# Tuning a minibinder against a Nocardia DUF6841 protein

The target, a DUF6841 domain-containing protein from Nocardia terpenica: MVNKTMAKPGVRGKVDIGPTIPRFVSIADEVSDWYTRYSQVFIDEVTCAEPNPESLLDYYAIPMWMVTPARTLVADEPQKMFDVINEEFRRMLATGYASAHDEDRVVRVLDERSVIIEATWVRYDRAGEEIERNRSQSTVVRTDKGWRIAIMSNVELD

The starting minibinder, 69 residues long: SEEDYEFGREFLEANAGKLTQEQQDEILAKLEAFRAEVRASPPTDEARYANFRVLLKIMNRALDFIAQN

This is the structural model for those sequences.
Amino acid sequence: MVNKTMAKPGVRGKVDIGPTIPRFVSIADEVSDWYTRYSQVFIDEVTCAEPNPESLLDYYAIPMWMVTPARTLVADEPQKMFDVINEEFRRMLATGYASAHDEDRVVRVLDERSVIIEATWVRYDRAGEEIERNRSQSTVVRTDKGWRIAIMSNVELD
Amino acid sequence: SEEDYEFGREFLEANAGKLTQEQQDEILAKLEAFRAEVRASPPTDEARYANFRVLLKIMNRALDFIAQN
Repeated sequence: MVNKTMAKPGVRGKVDIGPTIPRFVSIADEVSDWYTRYSQVFIDEVTCAEPNPESLLDYYAIPMWMVTPARTLVADEPQKMFDVINEEFRRMLATGYASAHDEDRVVRVLDERSVIIEATWVRYDRAGEEIERNRSQSTVVRTDKGWRIAIMSNVELD
Repeated sequence: SEEDYEFGREFLEANAGKLTQEQQDEILAKLEAFRAEVRASPPTDEARYANFRVLLKIMNRALDFIAQN
């Protein structure tokens, strides 16, 4: 059980980059570090005293595809992506959300412009009790403005 | 948006038993001011961002009250 005074955002445990072409190891590390920064911003913006959730728009590509068993959503302009963020923040707050981390992070470099990150997110309420967990896979692409999430898919957990 | 206001009101109603009357009154007052701001806001992205920041502050205030109690 995680003590909330000792909890830290970001990945817990080792990051698995698997068998990786040697010249791509630095890309795997770079994108893994980027994903940690993305997660810290996401976590902080839900609960901070002076939120700026529109800053999360810098972490997503336009268009961005979200694929679940129920549907496919496409955010093809920043306004739509912001609406997706807004809806997710509302849902998280309704559960009493306070903090999160990820674990079992897997990073697969496809090439110098495309990386797959898969991770399990664990979320806690303000009492420090786990309230939800989900696993997602993200396709992260290099753009002229940096790395961006272009596709996000649900990964079923047992 | 009005959807954000409705969400805030439903949350307050569902959690009223976890709040003192003073806390409920404070959150309700903030939600009503928020509704007025939304209705007065121009249909710009900047106004939407600003309004959502206000909702987040109200929601986090309510959750802080619940955690304190």

The site on the target combines a loop around Val46 to Asn52 with a helical surface bearing Pro53, Leu57, Phe82, Phe89 and Leu93. Its charged residues include Glu50, Glu54, Asp83, Arg90 and Arg126. The binder meets it mainly through helix 3, while helix 1 reaches the target's Arg90 and Ala94.

All structures and binding changes here are computed, and none is measured. Each variant is built on, and compared with, the best design so far, called the parent sequence.

## 1. R48K and Y49V

On binder helix 3, Arg48 touches target Gln79 and forms a salt bridge with Asp83, while Tyr49 rests against target Glu54, Leu57 and Phe82. Would you keep the R48K/Y49V variant or drop it?

Prediction: Drop it; modelled binding suffers badly, and no reliable pose emerges. Both replacements are shorter and may fall short of their partners, though either could be responsible.

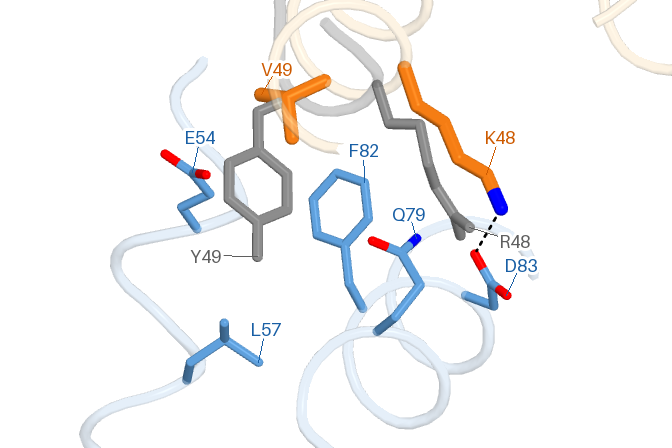
R48K and Y49V, with old side chains in gray, new ones in orange, and target Glu54, Leu57, Gln79, Phe82 and Asp83 in blue. Only one of the repeated predictions is pictured each time, with dashes for its possible hydrogen bonds; a bond that most other predictions lack is treated as absent in the text.

## 2. L55Q

Leu55, on binder helix 3, lies against target Arg90. Would the L55Q variant hurt the binder's grip?

Prediction: Yes, it is expected to weaken binding sharply, leaving the binder's placement uncertain. Arginine has a hydrocarbon stem beneath its charged tip, and leucine probably covers that stem better than polar glutamine does.

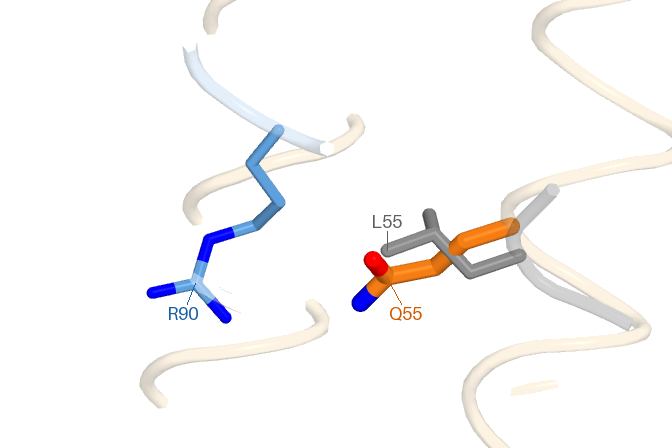
L55Q overlaid on the parent's pose, beside target Arg90.

## 3. D4R and F7L

On binder helix 1, Asp4 forms a salt bridge with target Arg90, and Phe7 touches target Arg90 and Ala94. Does D4R with F7L leave binding unchanged?

Prediction: No, computed binding falls steeply, with no dependable pose. The charge reversal may repel target Arg90, and leucine may cover less surface than the ring, but the two effects cannot be separated.

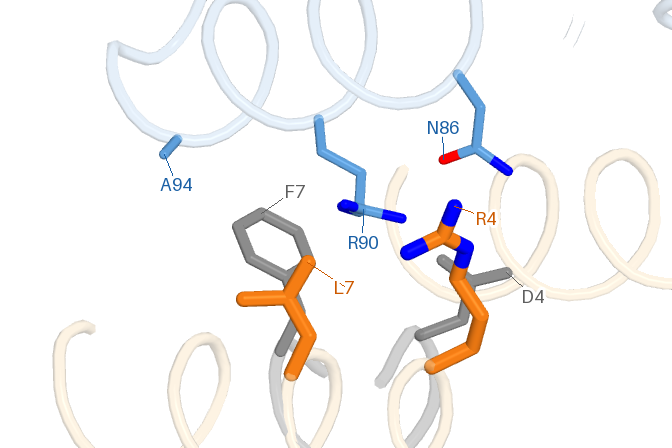
D4R and F7L overlaid on the parent's pose, with target Asn86, Arg90 and Ala94.

## 4. F11I and N60H

Binder Phe11, on helix 1, touches target Ala94. Binder Asn60, on helix 3, contacts target Thr47 and hydrogen-bonds to Arg126 and the Val46 backbone. Would you keep the F11I/N60H variant or drop it?

Prediction: Drop it; predicted binding is far weaker, and the complex is poorly defined. Histidine may not reproduce asparagine's hydrogen-bond geometry, although losing the binder's Phe11 ring could also matter.

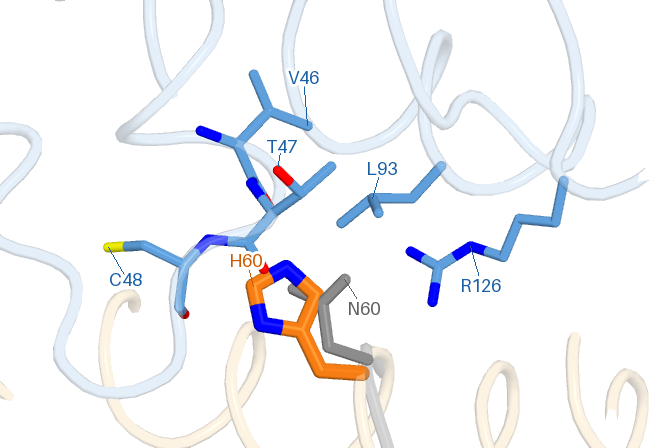
N60H overlaid on the parent's pose, near target Val46, Thr47, Cys48 and Arg126.

## 5. F7Y

F7Y adds a hydroxyl to the binder ring that sits against target Arg90 and Ala94. Would this variant loosen the binder's hold?

Prediction: Yes, modelled binding weakens greatly. Desolvating the hydroxyl might be costly in this particular setting, but without a trustworthy pose the cause remains open.

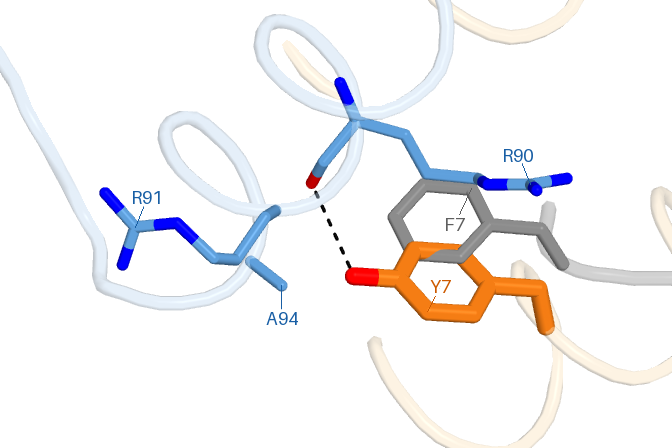
F7Y beside target Arg90, Arg91 and Ala94.

## 6. K57R

Lys57, on binder helix 3, lies along the target loop at Glu50 and Pro51, pairing its charge with Glu50. Does K57R leave binding unchanged?

Prediction: No, predicted binding goes down, and the pose becomes uncertain. The positive charge survives, so arginine's broader tip may simply fit this loop less well.

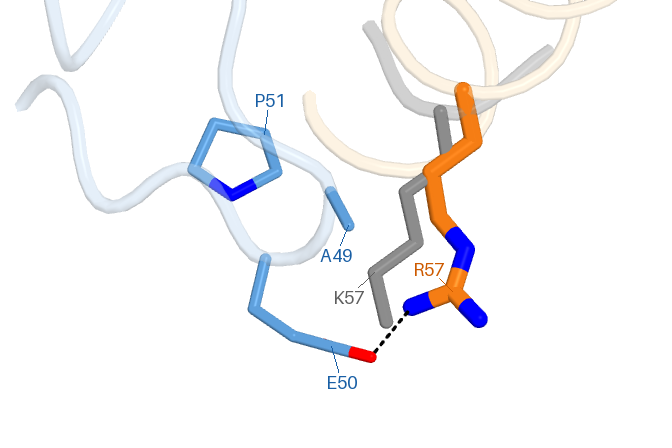
K57R beside target Ala49, Glu50 and Pro51.

## 7. F7Y and F52Q

Binder Phe7 touches target Arg90 and Ala94, while binder Phe52, on helix 3, nestles among target Pro53, Phe82, Asn86 and Phe89. Would you keep the F7Y/F52Q variant or drop it?

Prediction: Either way; computed binding hardly shifts, and the starting design remains the parent sequence. Binder Gln52 touches only target Asn86, while binder Tyr7 and Tyr49 gain hydrogen bonds to the backbones of target Arg90 and Gln79, respectively. These may offset the lost packing, but they don't explain why the pair fares so much better than F7Y alone.

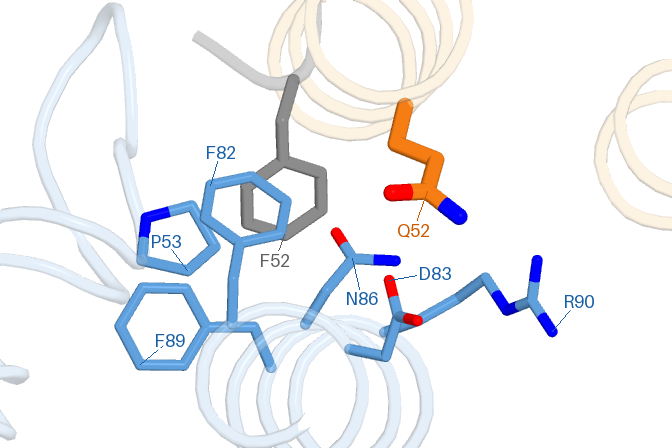
F52Q among target Pro53, Phe82, Asn86 and Phe89.

## 8. N51H and L55F

On binder helix 3, Asn51 makes no lasting target contact, and Leu55 leans on target Arg90. Would the N51H/L55F variant hurt the binder's grip?

Prediction: No, it is expected to improve it, and both mutations enter the parent sequence. Binder Phe55 still meets target Arg90, while His51 finds no regular partner. Binder Leu56 and Ala67 pick up target Cys48 and Arg126, though some packing on target Pro51, Pro53 and Glu54 is lost. An aromatic face plausibly suits arginine, but neither mutation is tested alone.

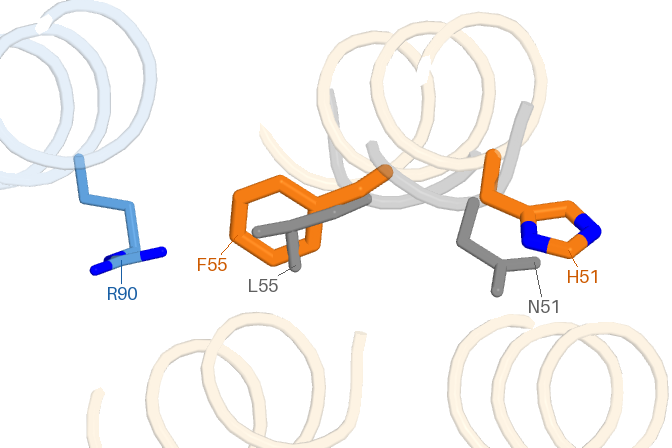
N51H and L55F, with target Arg90.

## 9. D45M and Y49F

Asp45, on binder helix 3, only grazes target Gln79, and binder Tyr49 now rests on target Leu57 and Phe82. Does D45M with Y49F leave binding unchanged?

Prediction: No, modelled binding declines. Binder Met45 reaches target Gln79 and Phe82, and Phe49 adds target Glu54, while binder Leu63 loses target Leu93 and Gly96. The extra local packing may not repay the loss of two polar groups and of contacts farther away.

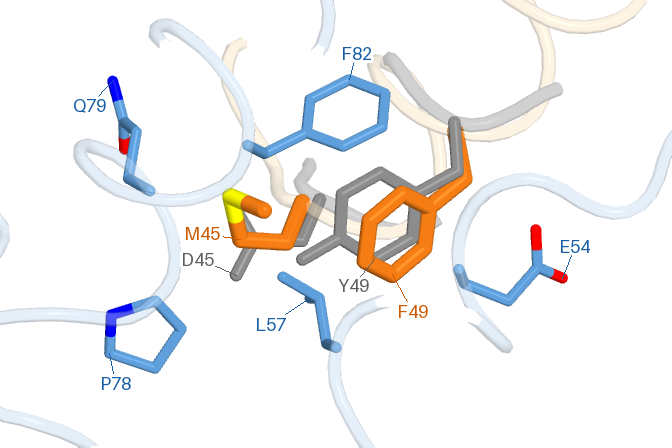
D45M and Y49F near target Glu54, Leu57, Gln79 and Phe82.

## 10. F7Y and F55K

Binder Phe7 and Phe55 both press against target Arg90, with Phe7 also touching target Ala94. Would you keep the F7Y/F55K variant or drop it?

Prediction: Drop it; predicted binding suffers heavily, and no convincing pose appears. Lysine would put a positive charge beside target Arg90, a likely penalty, though F7Y could account for the loss too.

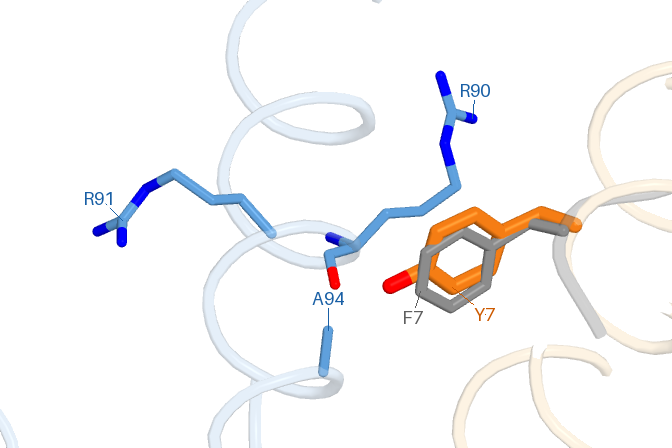
F7Y overlaid on the parent's pose, with target Arg90, Arg91 and Ala94.

## 11. F52I and R53K

Binder Phe52 contacts target Phe82, Asn86 and Phe89, while its neighbor Arg53 now just brushes target Glu45, Cys48 and Pro53. Would the F52I/R53K variant weaken the binder's hold?

Prediction: Yes, computed binding is far weaker, with the binder's position unresolved. Isoleucine branches close to the backbone and may fit this aromatic patch poorly, but R53K could share the blame.

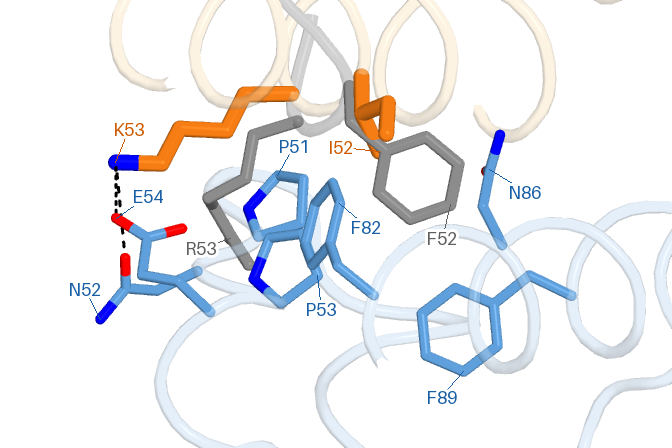
F52I and R53K near target Pro51, Pro53, Glu54, Phe82 and Phe89.

## 12. E13R and G17D

Glu13 and Gly17 sit on binder helix 1, and neither consistently touches the target. Does E13R with G17D leave binding unchanged?

Prediction: No, predicted binding goes up, and both mutations join the parent sequence. Neither new residue engages the target. Elsewhere, binder Phe7 gains target Leu93 and binder Asp45 hydrogen-bonds to target Gln79, while binder Leu63 loses target Leu93 and Gly96. The benefit looks indirect: opposite charges four residues apart may stabilize the helix.

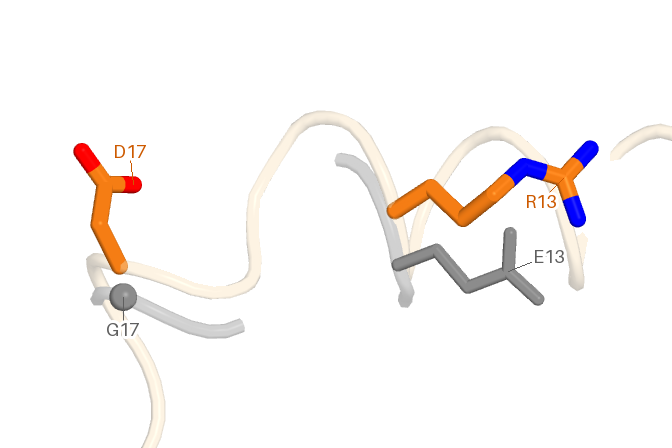
E13R and G17D, with no target residue close enough to draw.

## 13. L63Q

Leu63, near the end of binder helix 3, now rests only on target Arg126. Would you keep the L63Q variant or drop it?

Prediction: Keep it; modelled binding improves, and L63Q is carried forward. Binder Gln63 merely skims target Leu93 and Arg126, so the contacts don't explain the gain. A polar side chain may be more comfortable at this edge of the interface.

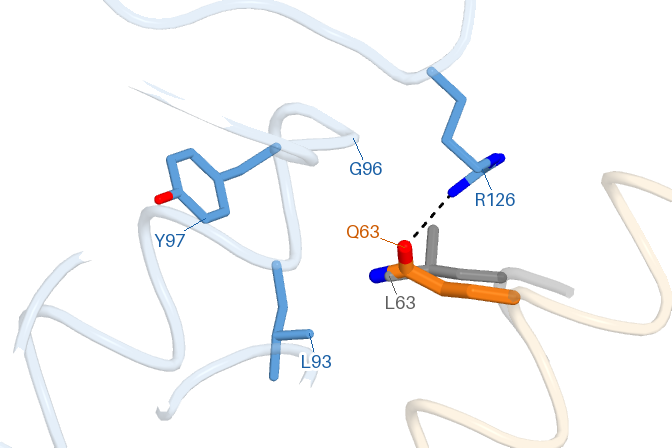
L63Q near target Leu93, Gly96, Tyr97 and Arg126.

## 14. Y49H and N60S

In the updated parent sequence, Tyr49 touches target Glu54, Leu57 and Phe82 and hydrogen-bonds to Gln79. Binder Asn60 touches target Thr47 and bonds to the Val46 and Cys48 backbones. Would the Y49H/N60S variant hurt the binder's grip?

Prediction: Yes, binding is expected to weaken. Binder His49 retains the bond to target Gln79 but loses Leu57, and binder Ser60 scarcely reaches the loop. Binder Asp45 and Arg48 also lose their bonds to target Gln79. Both replacements may be too small.

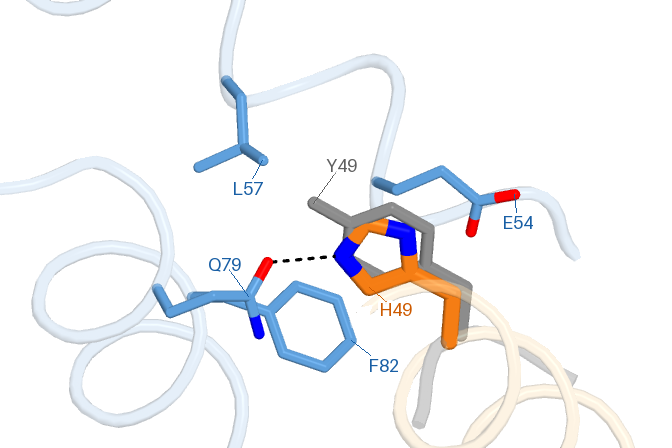
Y49H among target Glu54, Leu57, Gln79 and Phe82.

## 15. N60R and I66R

Binder Asn60 hydrogen-bonds to the target loop's backbone, while Ile66, farther along binder helix 3, has no stable target partner. Does N60R with I66R leave binding unchanged?

Prediction: No, computed binding drops. Binder Arg60 lies along target Thr47, Cys48 and Ala49 without the backbone bonds, and Arg66 only grazes target Gly96. Losing those bonds is a plausible cause, though it is not isolated here.

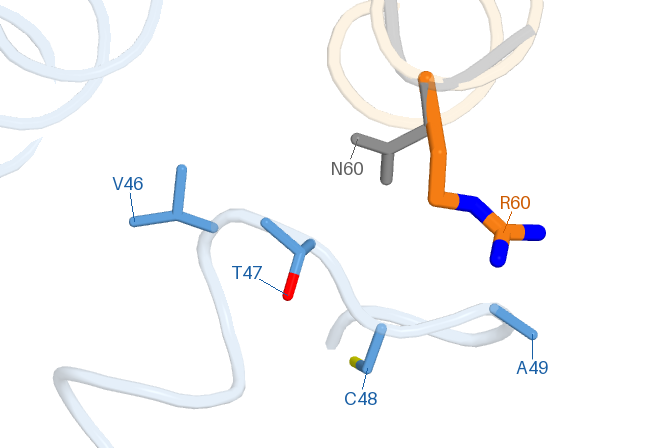
N60R beside target Val46, Thr47, Cys48 and Ala49.

## 16. D45N and F52I

Binder Asp45 hydrogen-bonds to target Gln79, and binder Phe52 sits among target Pro53, Phe82, Asn86 and Phe89. Would you keep the D45N/F52I variant or drop it?

Prediction: Drop it; predicted binding suffers severely. Binder Ile52 loses target Pro53 and Phe89, and binder positions 45, 48 and 49 all lose their hydrogen bonds to target Gln79. Since variant 7 tolerates reduced packing at position 52, the broken polar network may be an important part of the cost.

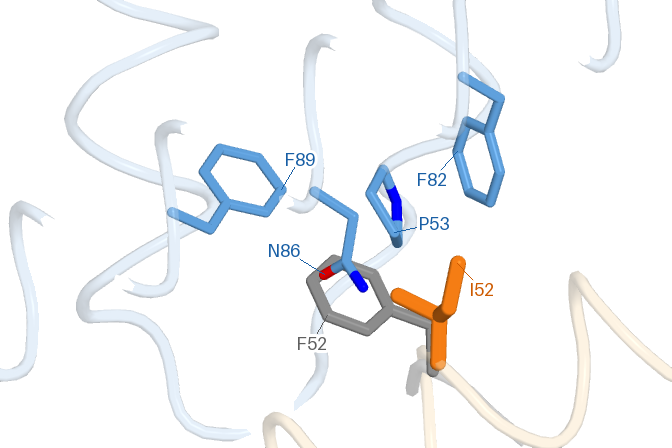
F52I among target Pro53, Phe82, Asn86 and Phe89.

## 17. E3D and N60I

Glu3, on binder helix 1, forms a salt bridge with target Arg90, and binder Asn60 bonds to the backbone of target Val46 and Cys48. Would the E3D/N60I variant loosen the binder's hold?

Prediction: Yes, modelled binding weakens greatly. Binder Asp3 loses the salt bridge, probably because it is shorter. Binder Ile60 touches target Val46 and Thr47, but its side chain cannot hydrogen-bond. Either loss could drive the result.

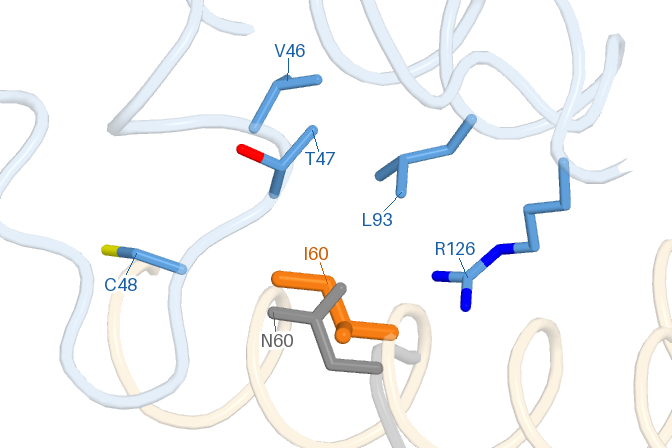
N60I near target Val46, Thr47, Cys48 and Arg126.

## What this target wants

The best design is variant 13, which carries E13R, G17D, N51H, L55F and L63Q and is predicted to bind far better than the start.

Its sequence: SEEDYEFGREFLRANADKLTQEQQDEILAKLEAFRAEVRASPPTDEARYAHFRVFLKIMNRAQDFIAQN

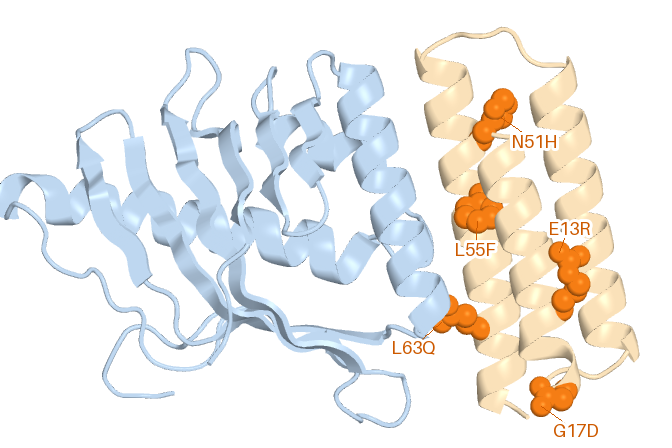
The final complex, with the target in pale blue, the binder in pale orange and the mutated side chains as orange spheres.

The predictions favor a binder whose helix 3 lays Tyr49, Phe52, Leu56 and Met59 across the target's hydrophobic surface. Polar contacts surround them: binder Asp45, Arg48 and Tyr49 hydrogen-bond to target Gln79, while binder Arg48, Arg53 and Lys57 pair with target Asp83, Glu54 and Glu50, respectively. Binder Asn60 supplies a compact amide for the target loop's backbone, and every variant replacing it fares worse, though always alongside another mutation.

Around target Arg90, the favored binder has acids at positions 3 and 4 and phenylalanines at 7 and 55. Beyond the main contacts, the predictions prefer Arg13 with Asp17, and glutamine at 63.

They argue against glutamine at binder position 55, arginine at 57, and tyrosine at 7 on its own. More tentatively, since the evidence comes from paired mutations, they discourage positive charges facing target Arg90, smaller residues at binder position 49 and isoleucine at 52.